Biochemist: This site on the ribosomal silencing factor RsfS, from unclassified Elusimicrobiota, mixes polar and charged loops with hydrophobic side chains on strands and helices. How does an antibody Fv cover both kinds of surface without leaving buried polar groups unpaired?

The target sequence is: MENTTKKIAPITLAKEAARLFWGKKGKKIVVLNVHKLTTIADYIVIGTVESSVQMATVYDFIAAHFKQKGCFQIERQQTKVEQSPNWRIMDYGSVIVNIMTQPTREFYSLEKIWHKARKLTFR

The starting Fv is: VH: QVQLVQSGAEVKKPGASVKVSCKASGYTFTGDFIHWVRQAPGQRPEWMGWIILNGLYPKYSQKFQDRVNLTRDTSASTVFMELINLRFEDTAIYYCIRDRPNLPWGQGTLVTVSS VL: EIVLTQSPLSLPVTLGQPASISCRSSQDLSEKELRDRFNWFQQRPGQSPRRLIYKVSNRDSGVPDRFSGSGSGTDFTLRISRVEAEDIGVYYCMQAHNGSFTFGQGTRLEIK

Structure prediction before any mutation:
């Protein structure tokens, strides 16, 4: 019996992730269209959390939502990326979600990296 | 303008490991992604993985994930590709590639695996 | 996983004549996210590959207008309208889906 994974358009996935992030009180949430700027993904979602508890809550809420829809993160078997308490990544292939604390977000300056990216509305 | 300069050729025995460096000269953007690709003689290039210079999480191809390790030294604007348990078929030219804007390639590093 | 299959693998040509290289994808690339990441590369003898064409049909900066790309779905073509001596080398199609690069086998262009 083949498991049929339902496809979600990358833009829809990115906007839904952002809405879920916002629903868990995430701050400074942006959805960036990076399709023309990199081969790595089509959309980058970035949002800020204020604690490790909120980070886990946001992460679990987004993951559970997409699991219900048959969408799973790409598994990184050997690289077990150490997810710090200050920055977690959710890799859905065409969409990458970044959950960051404010100091970490400022230090790495992801928006400066993507300054040419078009911001999308998500609500 | 950014140039990618790789370390020099290496000769290794089977079972050894090799670590190739790739330095971005000119400007270094902390958000640059660097891909690694190898090309065995007469063969098509094979993608091995990528790493972001400003980050903690490389991505690997399924073929190489058990034997390749990508690392970086952000202060030196340098990324490294280590391949372990070398086999004769690992003889190839190894290239780093910047993800933008025109996918520029480094000059290549010949790794020869010979007994 | 996307597989790219090129033909011919060897292409002897006469200088000044046209050349045509085909690339077939195992997957339909009609969706923008896939189509926009289809490329052609040139590798001259002893050199690193250089991108010629991006997004199926756009010439990269500095690429002569005798090079053109076309295609849709699963079938893509690189054309050289008039082959020059400097065009000798190997040509690869490439697809960059979600950061993973997949190359065709290459087509070796040689002068007869």
């Amino acid at each position: 019996m083949e498991n049929t994974t339902k496809k979600i358009a990358p833009i829809t996935l990115a906007k839904e992730a952002a809405r879920l992030f916002w629903g868990k009180k995430g701050k400074k949430i942006v959805v960036l269209n990076v399709h023309k700027l990199t081969t790595i993904a089509d959309y980058i979602v970035i949002g800020t959390v204020e604690s490790s508890v909120q980070m886990a809550t946001v992460y679990d809420f987004i993951a559970a939502h997409f699991k219900q829809k048959g969408c799973f993160q790409i598994e990184r078997q050997q690289t077990k990326v150490e997810q710090s308490p200050n920055w977690r990544i959710m890799d859905y292939g065409s969409v990458i979600v970044n959950i960051m604390t404010q100091p970490t977000r400022e230090f790495y300056s992801l928006e400066k990296i993507w300054h040419k990216a078009r911001k999308l509305t998500f609500r | 303008q950014v140039q990618l300069v790789q370390s020099g050729a290496e000769v290794k025995k089977p079972g050894a490991s090799v670590k190739v460096s790739c330095k971005a000269s000119g400007y270094t953007f902390t958000g640059d992604f660097i891909h690694w690709v190898r090309q065995a003689p007469g063969q098509r290039p094979e993608w091995m993985g990528w790493i972001i210079l400003n980050g903690l999480y490389p991505k690997y191809s399924q073929k190489f994930q058990d034997r390749v390790n990508l690392t970086r030294d952000t202060s030196a604007s340098t990324v490294f590709m280590e391949l372990i348990n070398l086999r004769f078929e690992d003889t190839a030219i190894y290239y780093c590639i910047r993800d933008r804007p025109n996918l520029p390639w480094g000059q290549g590093t010949l790794v020869t695996v010979s007994s | 996983e996307i597989v790219l299959t090129q033909s011919p693998l060897s292409l002897p040509v006469t200088l000044g004549q046209p050349a045509s290289i085909s690339c077939r994808s195992s997957q339909d690339l009609s969706e923008k996210e896939l189509r926009d990441r289809f490329n052609w590369f040139q590798q001259r003898p002893g050199q690193s590959p250089r991108r010629l064409i991006y997004k199926v049909s756009n010439r990269d900066s500095g690429v002569p207008d005798r090079f053109s790309g076309s295609g849709s779905g699963t079938d893509f073509t690189l054309r050289i309208s008039r082959v020059e001596a400097e065009d000798i080398g190997v040509y690869y199609c490439m697809q960059a889906h979600n950061g993973s690069f997949t190359f065709g086998q290459g087509t070796r262009l040689e002068i007869k």

Structural biologist: All structures and binding outcomes here come from computed models of the complex, not from measurements. Numbering is sequential along each chain, with no antibody scheme.

Biochemist: What happens when the starting design takes heavy-chain F33Y in CDR-H1 and K59H in CDR-H2?

Structural biologist: Predicted binding is weaker. Tyrosine keeps the phenylalanine's contacts with target I40 and W114, while histidine stays against target R76 but loses the lysine's salt bridge to target D91. That lost charge pair is a plausible cost, though neither substitution is isolated.

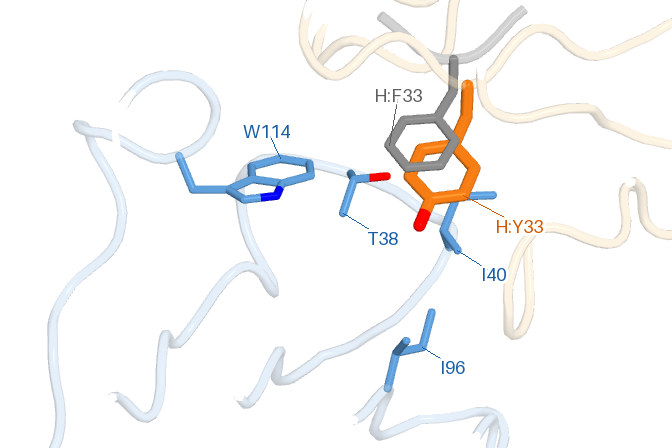
Heavy-chain F33Y beside target I40 and W114, with the old side chain gray, the new one orange and target residues blue. Throughout, dashed lines are the polar contacts of just the one model drawn; the text follows the consensus of the predictions, so the two can differ.

Biochemist: And heavy-chain Y57V in CDR-H2 with light-chain K32H in CDR-L1?

Structural biologist: This also weakens predicted binding. The tyrosine lies against hydrophobic target V81, W87 and I89; valine instead meets the polar stretch around target Q77 and E82. Light-chain position 32 only grazes target H35 either way.

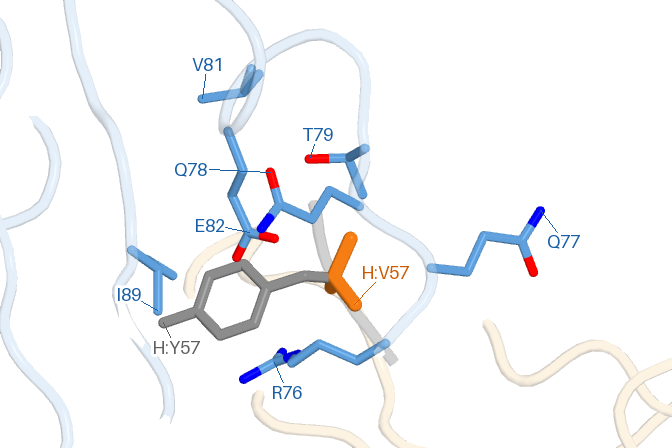
Heavy-chain Y57V with target Q77, V81, E82 and I89.

Biochemist: What about light-chain E33R in CDR-L1 and A96P in CDR-L3?

Structural biologist: Predicted binding is stronger, and this becomes the current lead. The glutamate puts a negative charge beside target D42, whereas arginine forms a salt bridge there and also touches target P10. Proline keeps the alanine's contact with target T39, so the charge reversal seems the likelier contributor. Elsewhere, heavy-chain Y57 now lies by target Q77, Q78 and E82.

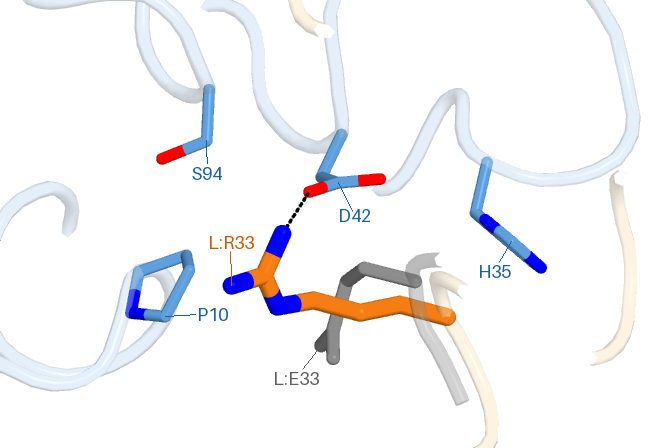
Light-chain E33R with target P10 and D42.

Biochemist: From there, how do heavy-chain Y57E and, in CDR-H3, D99N fare with light-chain R33S?

Structural biologist: Predicted binding is much weaker. The variant cannot be placed reliably, so its contacts are unknown. In the current lead, heavy-chain D99 hydrogen-bonds to target T38 and T39, and light-chain R33 pairs with target D42; removing both charges may undermine that grip.

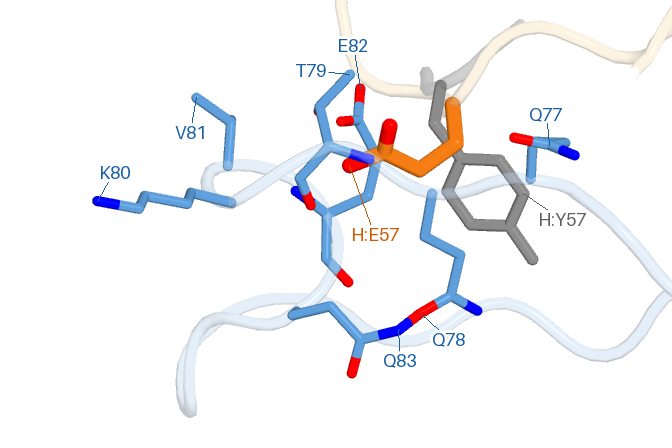
Heavy-chain Y57E, laid onto the earlier design's pose, near target Q77, Q78 and E82.

Biochemist: What of heavy-chain P58L and P101D with light-chain P96G?

Structural biologist: They give weaker predicted binding. Leucine gains packing and a backbone hydrogen bond with target K80, but aspartate finds no steady partner where proline grazes target K36. Glycine gives up most of the light-chain proline's contact with target T39 and may loosen its loop.

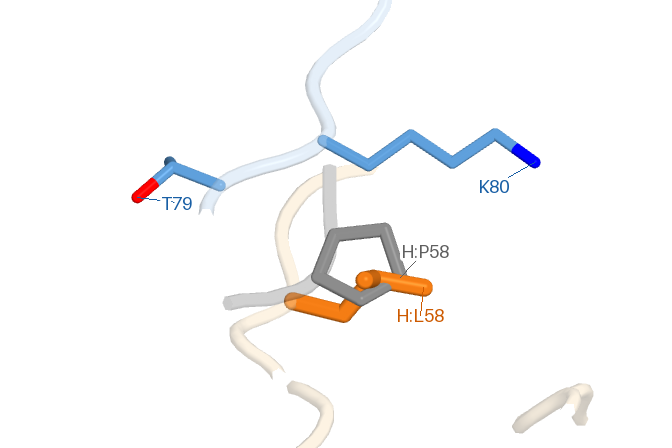
Heavy-chain P58L with target T79 and K80.

Biochemist: Suppose heavy-chain K59Y comes with light-chain R33I and N98Q?

Structural biologist: Binding is predicted to be far weaker, and no reliable arrangement emerges. Neither tyrosine nor isoleucine can preserve the salt bridges to target D91 and D42, which may explain it. The replaced asparagine also touches target G93 and hydrogen-bonds to the backbone of target S94.

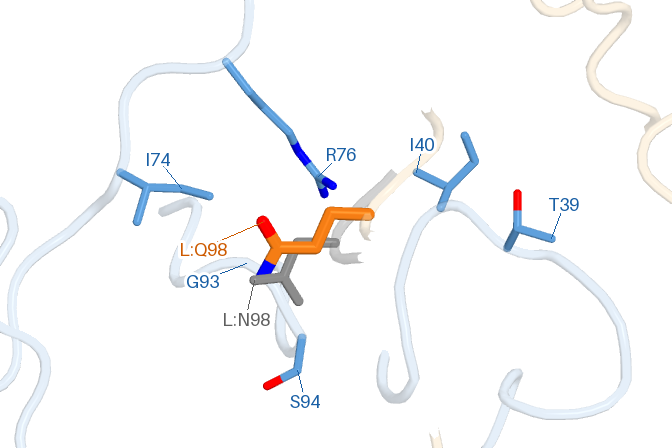
Light-chain N98Q with target I74, G93 and S94.

Biochemist: And heavy-chain G55I and K59V with light-chain G99Q?

Structural biologist: Again, predicted binding is much weaker. Isoleucine reaches target W87, but valine loses the salt bridge to target D91. Glutamine hydrogen-bonds to target D91 and G93, replacing the glycine's backbone bond with target T39. These new contacts apparently do not compensate.

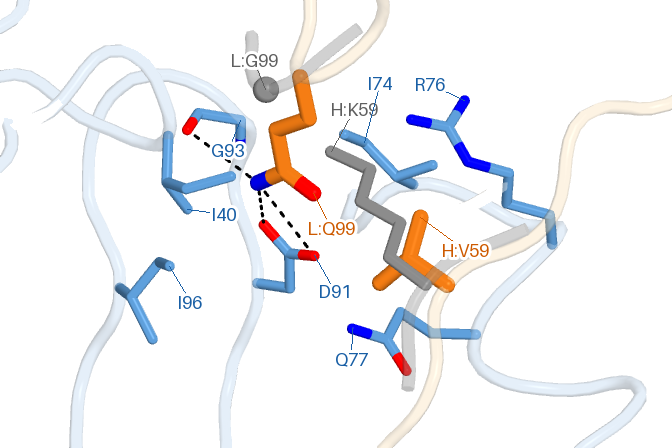
Light-chain G99Q and heavy-chain K59V with target I40, R76, D91 and G93.

Biochemist: What do heavy-chain G31S, Y57F and P58L do?

Structural biologist: They strengthen predicted binding, and all three enter the current lead. Serine, in CDR-H1, rests against target I113, which glycine hardly reaches, and leucine meets target T79. Without its hydroxyl, the aromatic ring leaves target Q77, Q78 and E82 for I89 and I96, plausibly a better hydrophobic match. The credit cannot be divided among them.

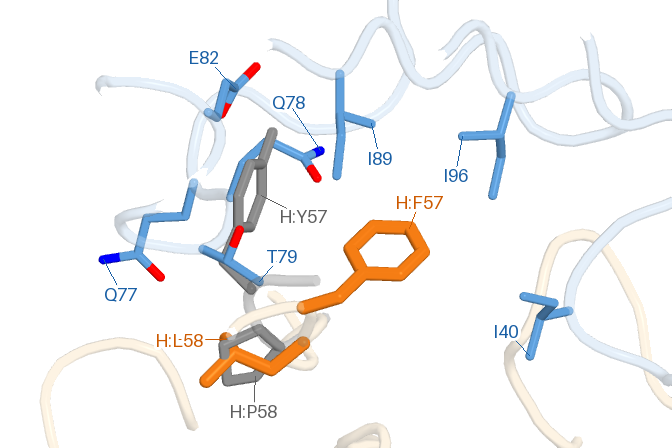
Heavy-chain Y57F and P58L with target T79, E82, I89 and I96.

Biochemist: How about heavy-chain S31Y and light-chain G99R?

Structural biologist: Predicted binding comes out weaker. Tyrosine exchanges target I113 for a patch including W87, L110 and W114, and the binder shifts. Arginine forms a salt bridge with target D91 while heavy-chain K59 loses its own. The bulkier residues may gain their contacts at the expense of the overall fit.

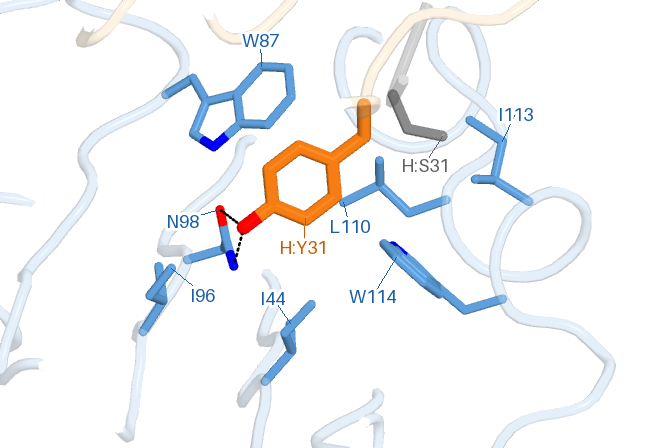
Heavy-chain S31Y, with the old binder laid onto the new pose, among target W87, N98, L110 and W114.

Biochemist: And heavy-chain S31D and R100G with light-chain H97L?

Structural biologist: That variant has weaker predicted binding. Aspartate retains little of the serine's contact with target I113. The replaced arginine and histidine have no steady target partners; glycine merely brushes target L37, and leucine finds none. The contacts explain little here.

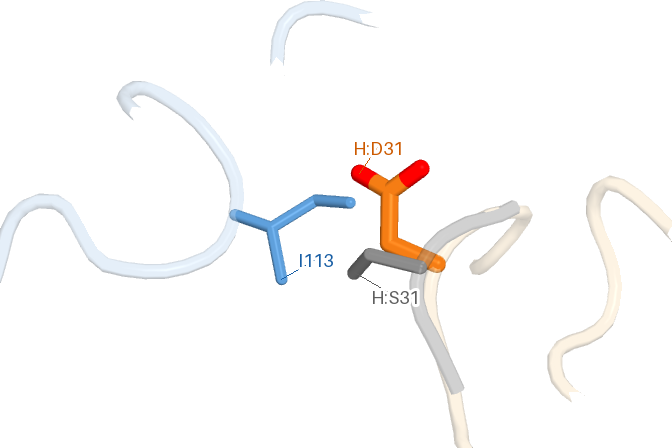
Heavy-chain S31D beside target I113.

Biochemist: What follows from heavy-chain F33Y and L56F with light-chain P96G?

Structural biologist: Much weaker predicted binding. Tyrosine still meets target I40 and W114, and the new phenylalanine gains packing against target V81 and W87. However, glycine again nearly loses target T39, and light-chain R33 loses its salt bridge to target D42 and sits near positively charged target K7. The light-chain losses may dominate.

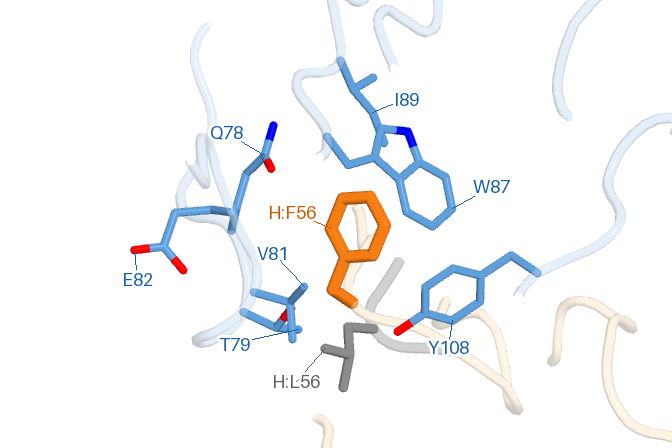
Heavy-chain L56F with target T79, V81 and W87.

Biochemist: What about heavy-chain F57L with light-chain R33T and P96E?

Structural biologist: Binding is expected to be weaker. Leucine contacts target W87 instead of I89 and I96. Threonine still touches target D42 but cannot pair with its charge. Glutamate stays against target T39, while light-chain G99 loses its backbone bond there. Any of the substitutions could contribute.

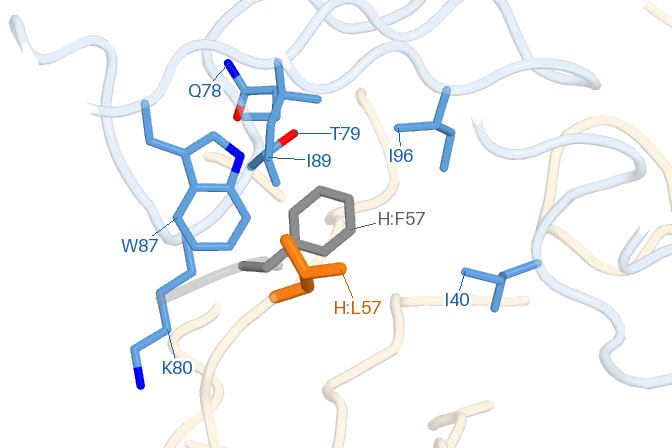
Heavy-chain F57L with target W87, I89 and I96.

Biochemist: How do heavy-chain S31D, L56V and P101L fare?

Structural biologist: Predicted binding is about the same, so the current lead stays. Aspartate keeps the contact with target I113, and position 101 still just brushes target K36. Valine settles against target W87 and Y108, where the old leucine makes only glancing contacts, without an evident net benefit.

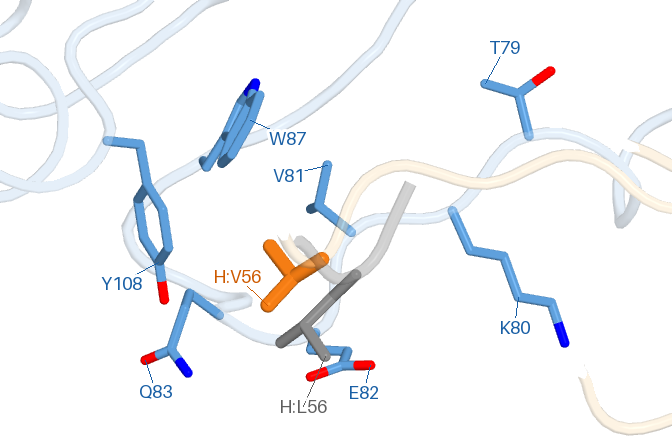
Heavy-chain L56V with target V81, W87 and Y108.

Biochemist: What happens with heavy-chain F33D and D99T plus light-chain R37E?

Structural biologist: Predicted binding becomes far weaker. The arginine hydrogen-bonds to the backbone of target H35, T38 and A41 and pairs with target D42; glutamate loses those bonds and sets two negative charges side by side. Threonine gives up the hydrogen bonds from heavy-chain D99 to target T38 and T39. The new aspartate bonds to target T38 but lacks the phenylalanine's contact with target W114. Dismantling the polar network on this loop probably accounts for much of the loss.

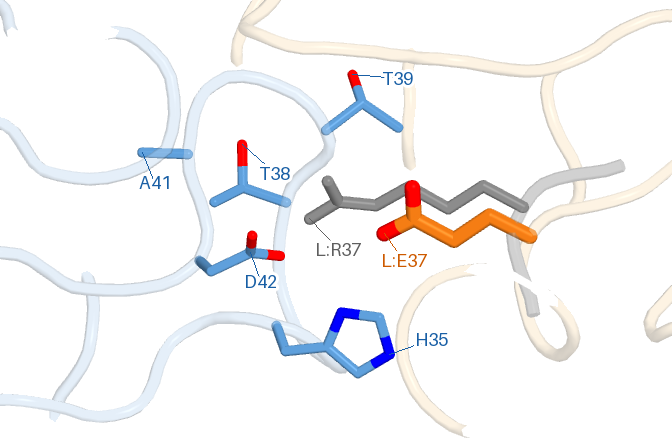
Light-chain R37E with target H35, T38, A41 and D42.

Biochemist: And just heavy-chain S31D and L56V?

Structural biologist: Predicted binding is essentially unchanged, and the pair is not kept. Aspartate touches target I113, and valine meets target V81 and Y108. The outcome is the same with or without heavy-chain P101L, suggesting that it matters little in this setting.

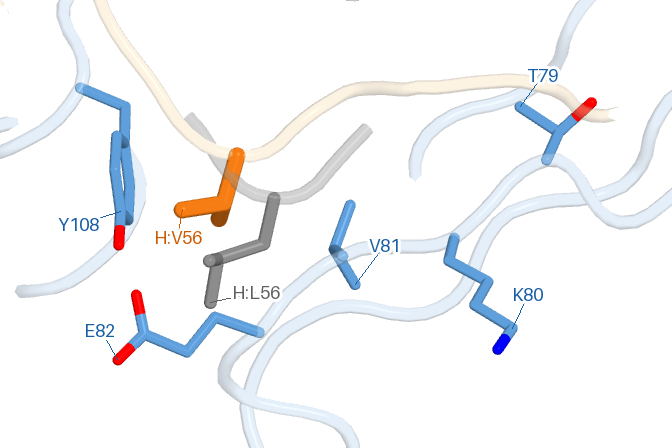
Heavy-chain L56V with target V81 and Y108.

Biochemist: How about heavy-chain F33L, L56V and R100G?

Structural biologist: Predicted binding is stronger, and all three join the current lead. Leucine keeps the contact with target I40 but releases W114, valine rests on target W87, and glycine brushes target L37. Nearby, heavy-chain L53 gains packing against target W87 and Y108. Light-chain D36 gains a hydrogen bond to target H35, although light-chain N98 and G99 lose theirs to the target backbone. Smaller side chains may let the heavy chain settle more closely, but L56V and R100G also appear in variants with no gain, and F33L is never tried alone.

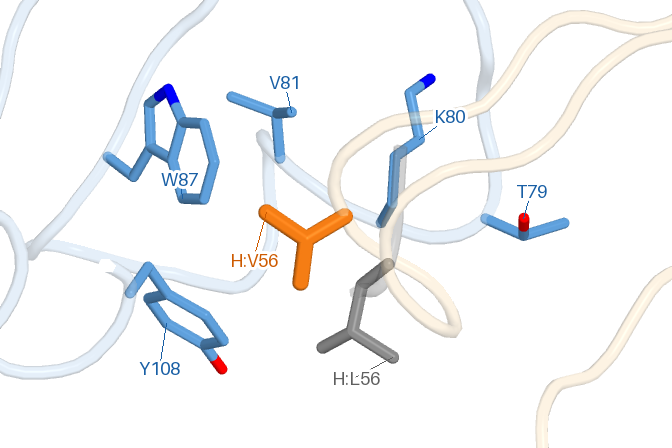
Heavy-chain L56V with target W87 and Y108.

Biochemist: Which design is best overall?

Structural biologist: That last variant, with far stronger predicted binding than the start and a confidently modelled interface. It carries heavy-chain G31S, F33L, L56V, Y57F, P58L and R100G, and light-chain E33R and A96P.

Its sequence is: VH: QVQLVQSGAEVKKPGASVKVSCKASGYTFTSDLIHWVRQAPGQRPEWMGWIILNGVFLKYSQKFQDRVNLTRDTSASTVFMELINLRFEDTAIYYCIRDGPNLPWGQGTLVTVSS VL: EIVLTQSPLSLPVTLGQPASISCRSSQDLSEKRLRDRFNWFQQRPGQSPRRLIYKVSNRDSGVPDRFSGSGSGTDFTLRISRVEAEDIGVYYCMQPHNGSFTFGQGTRLEIK

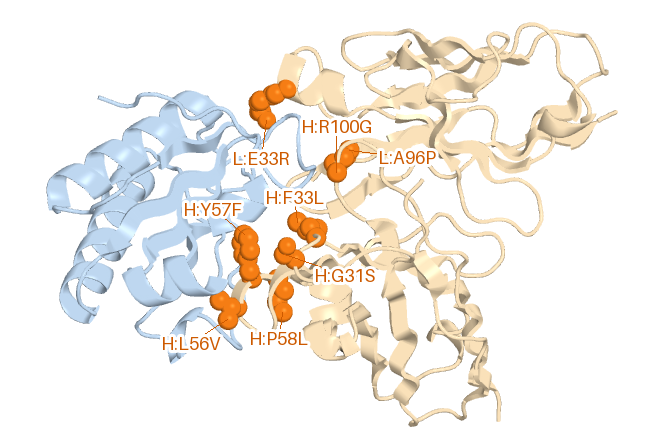
The whole final complex, with the target pale blue, the binder pale orange and side chains that differ from the start as orange spheres.

Biochemist: So what does this target want from a binder?

Structural biologist: Since the substitutions come in groups, each position's role is an inference. The predictions favor positive partners for the target's acids: light-chain R33 and R37 for target D42, and heavy-chain K59 for target D91. They also favor heavy-chain D99 hydrogen-bonding to target T38 and T39, with light-chain P96 resting against the latter.

On the hydrophobic surface, they favor phenylalanine at heavy-chain 57 near target I89, aliphatic side chains at heavy-chain 33, 53 and 56 for target I40, W87 and Y108, and a small residue at heavy-chain 31 beside target I113. They argue against negative charge near target D42, abandoning the salt bridges, glycine at light-chain 96, and bulky replacements for light-chain G99, even when those make new contacts.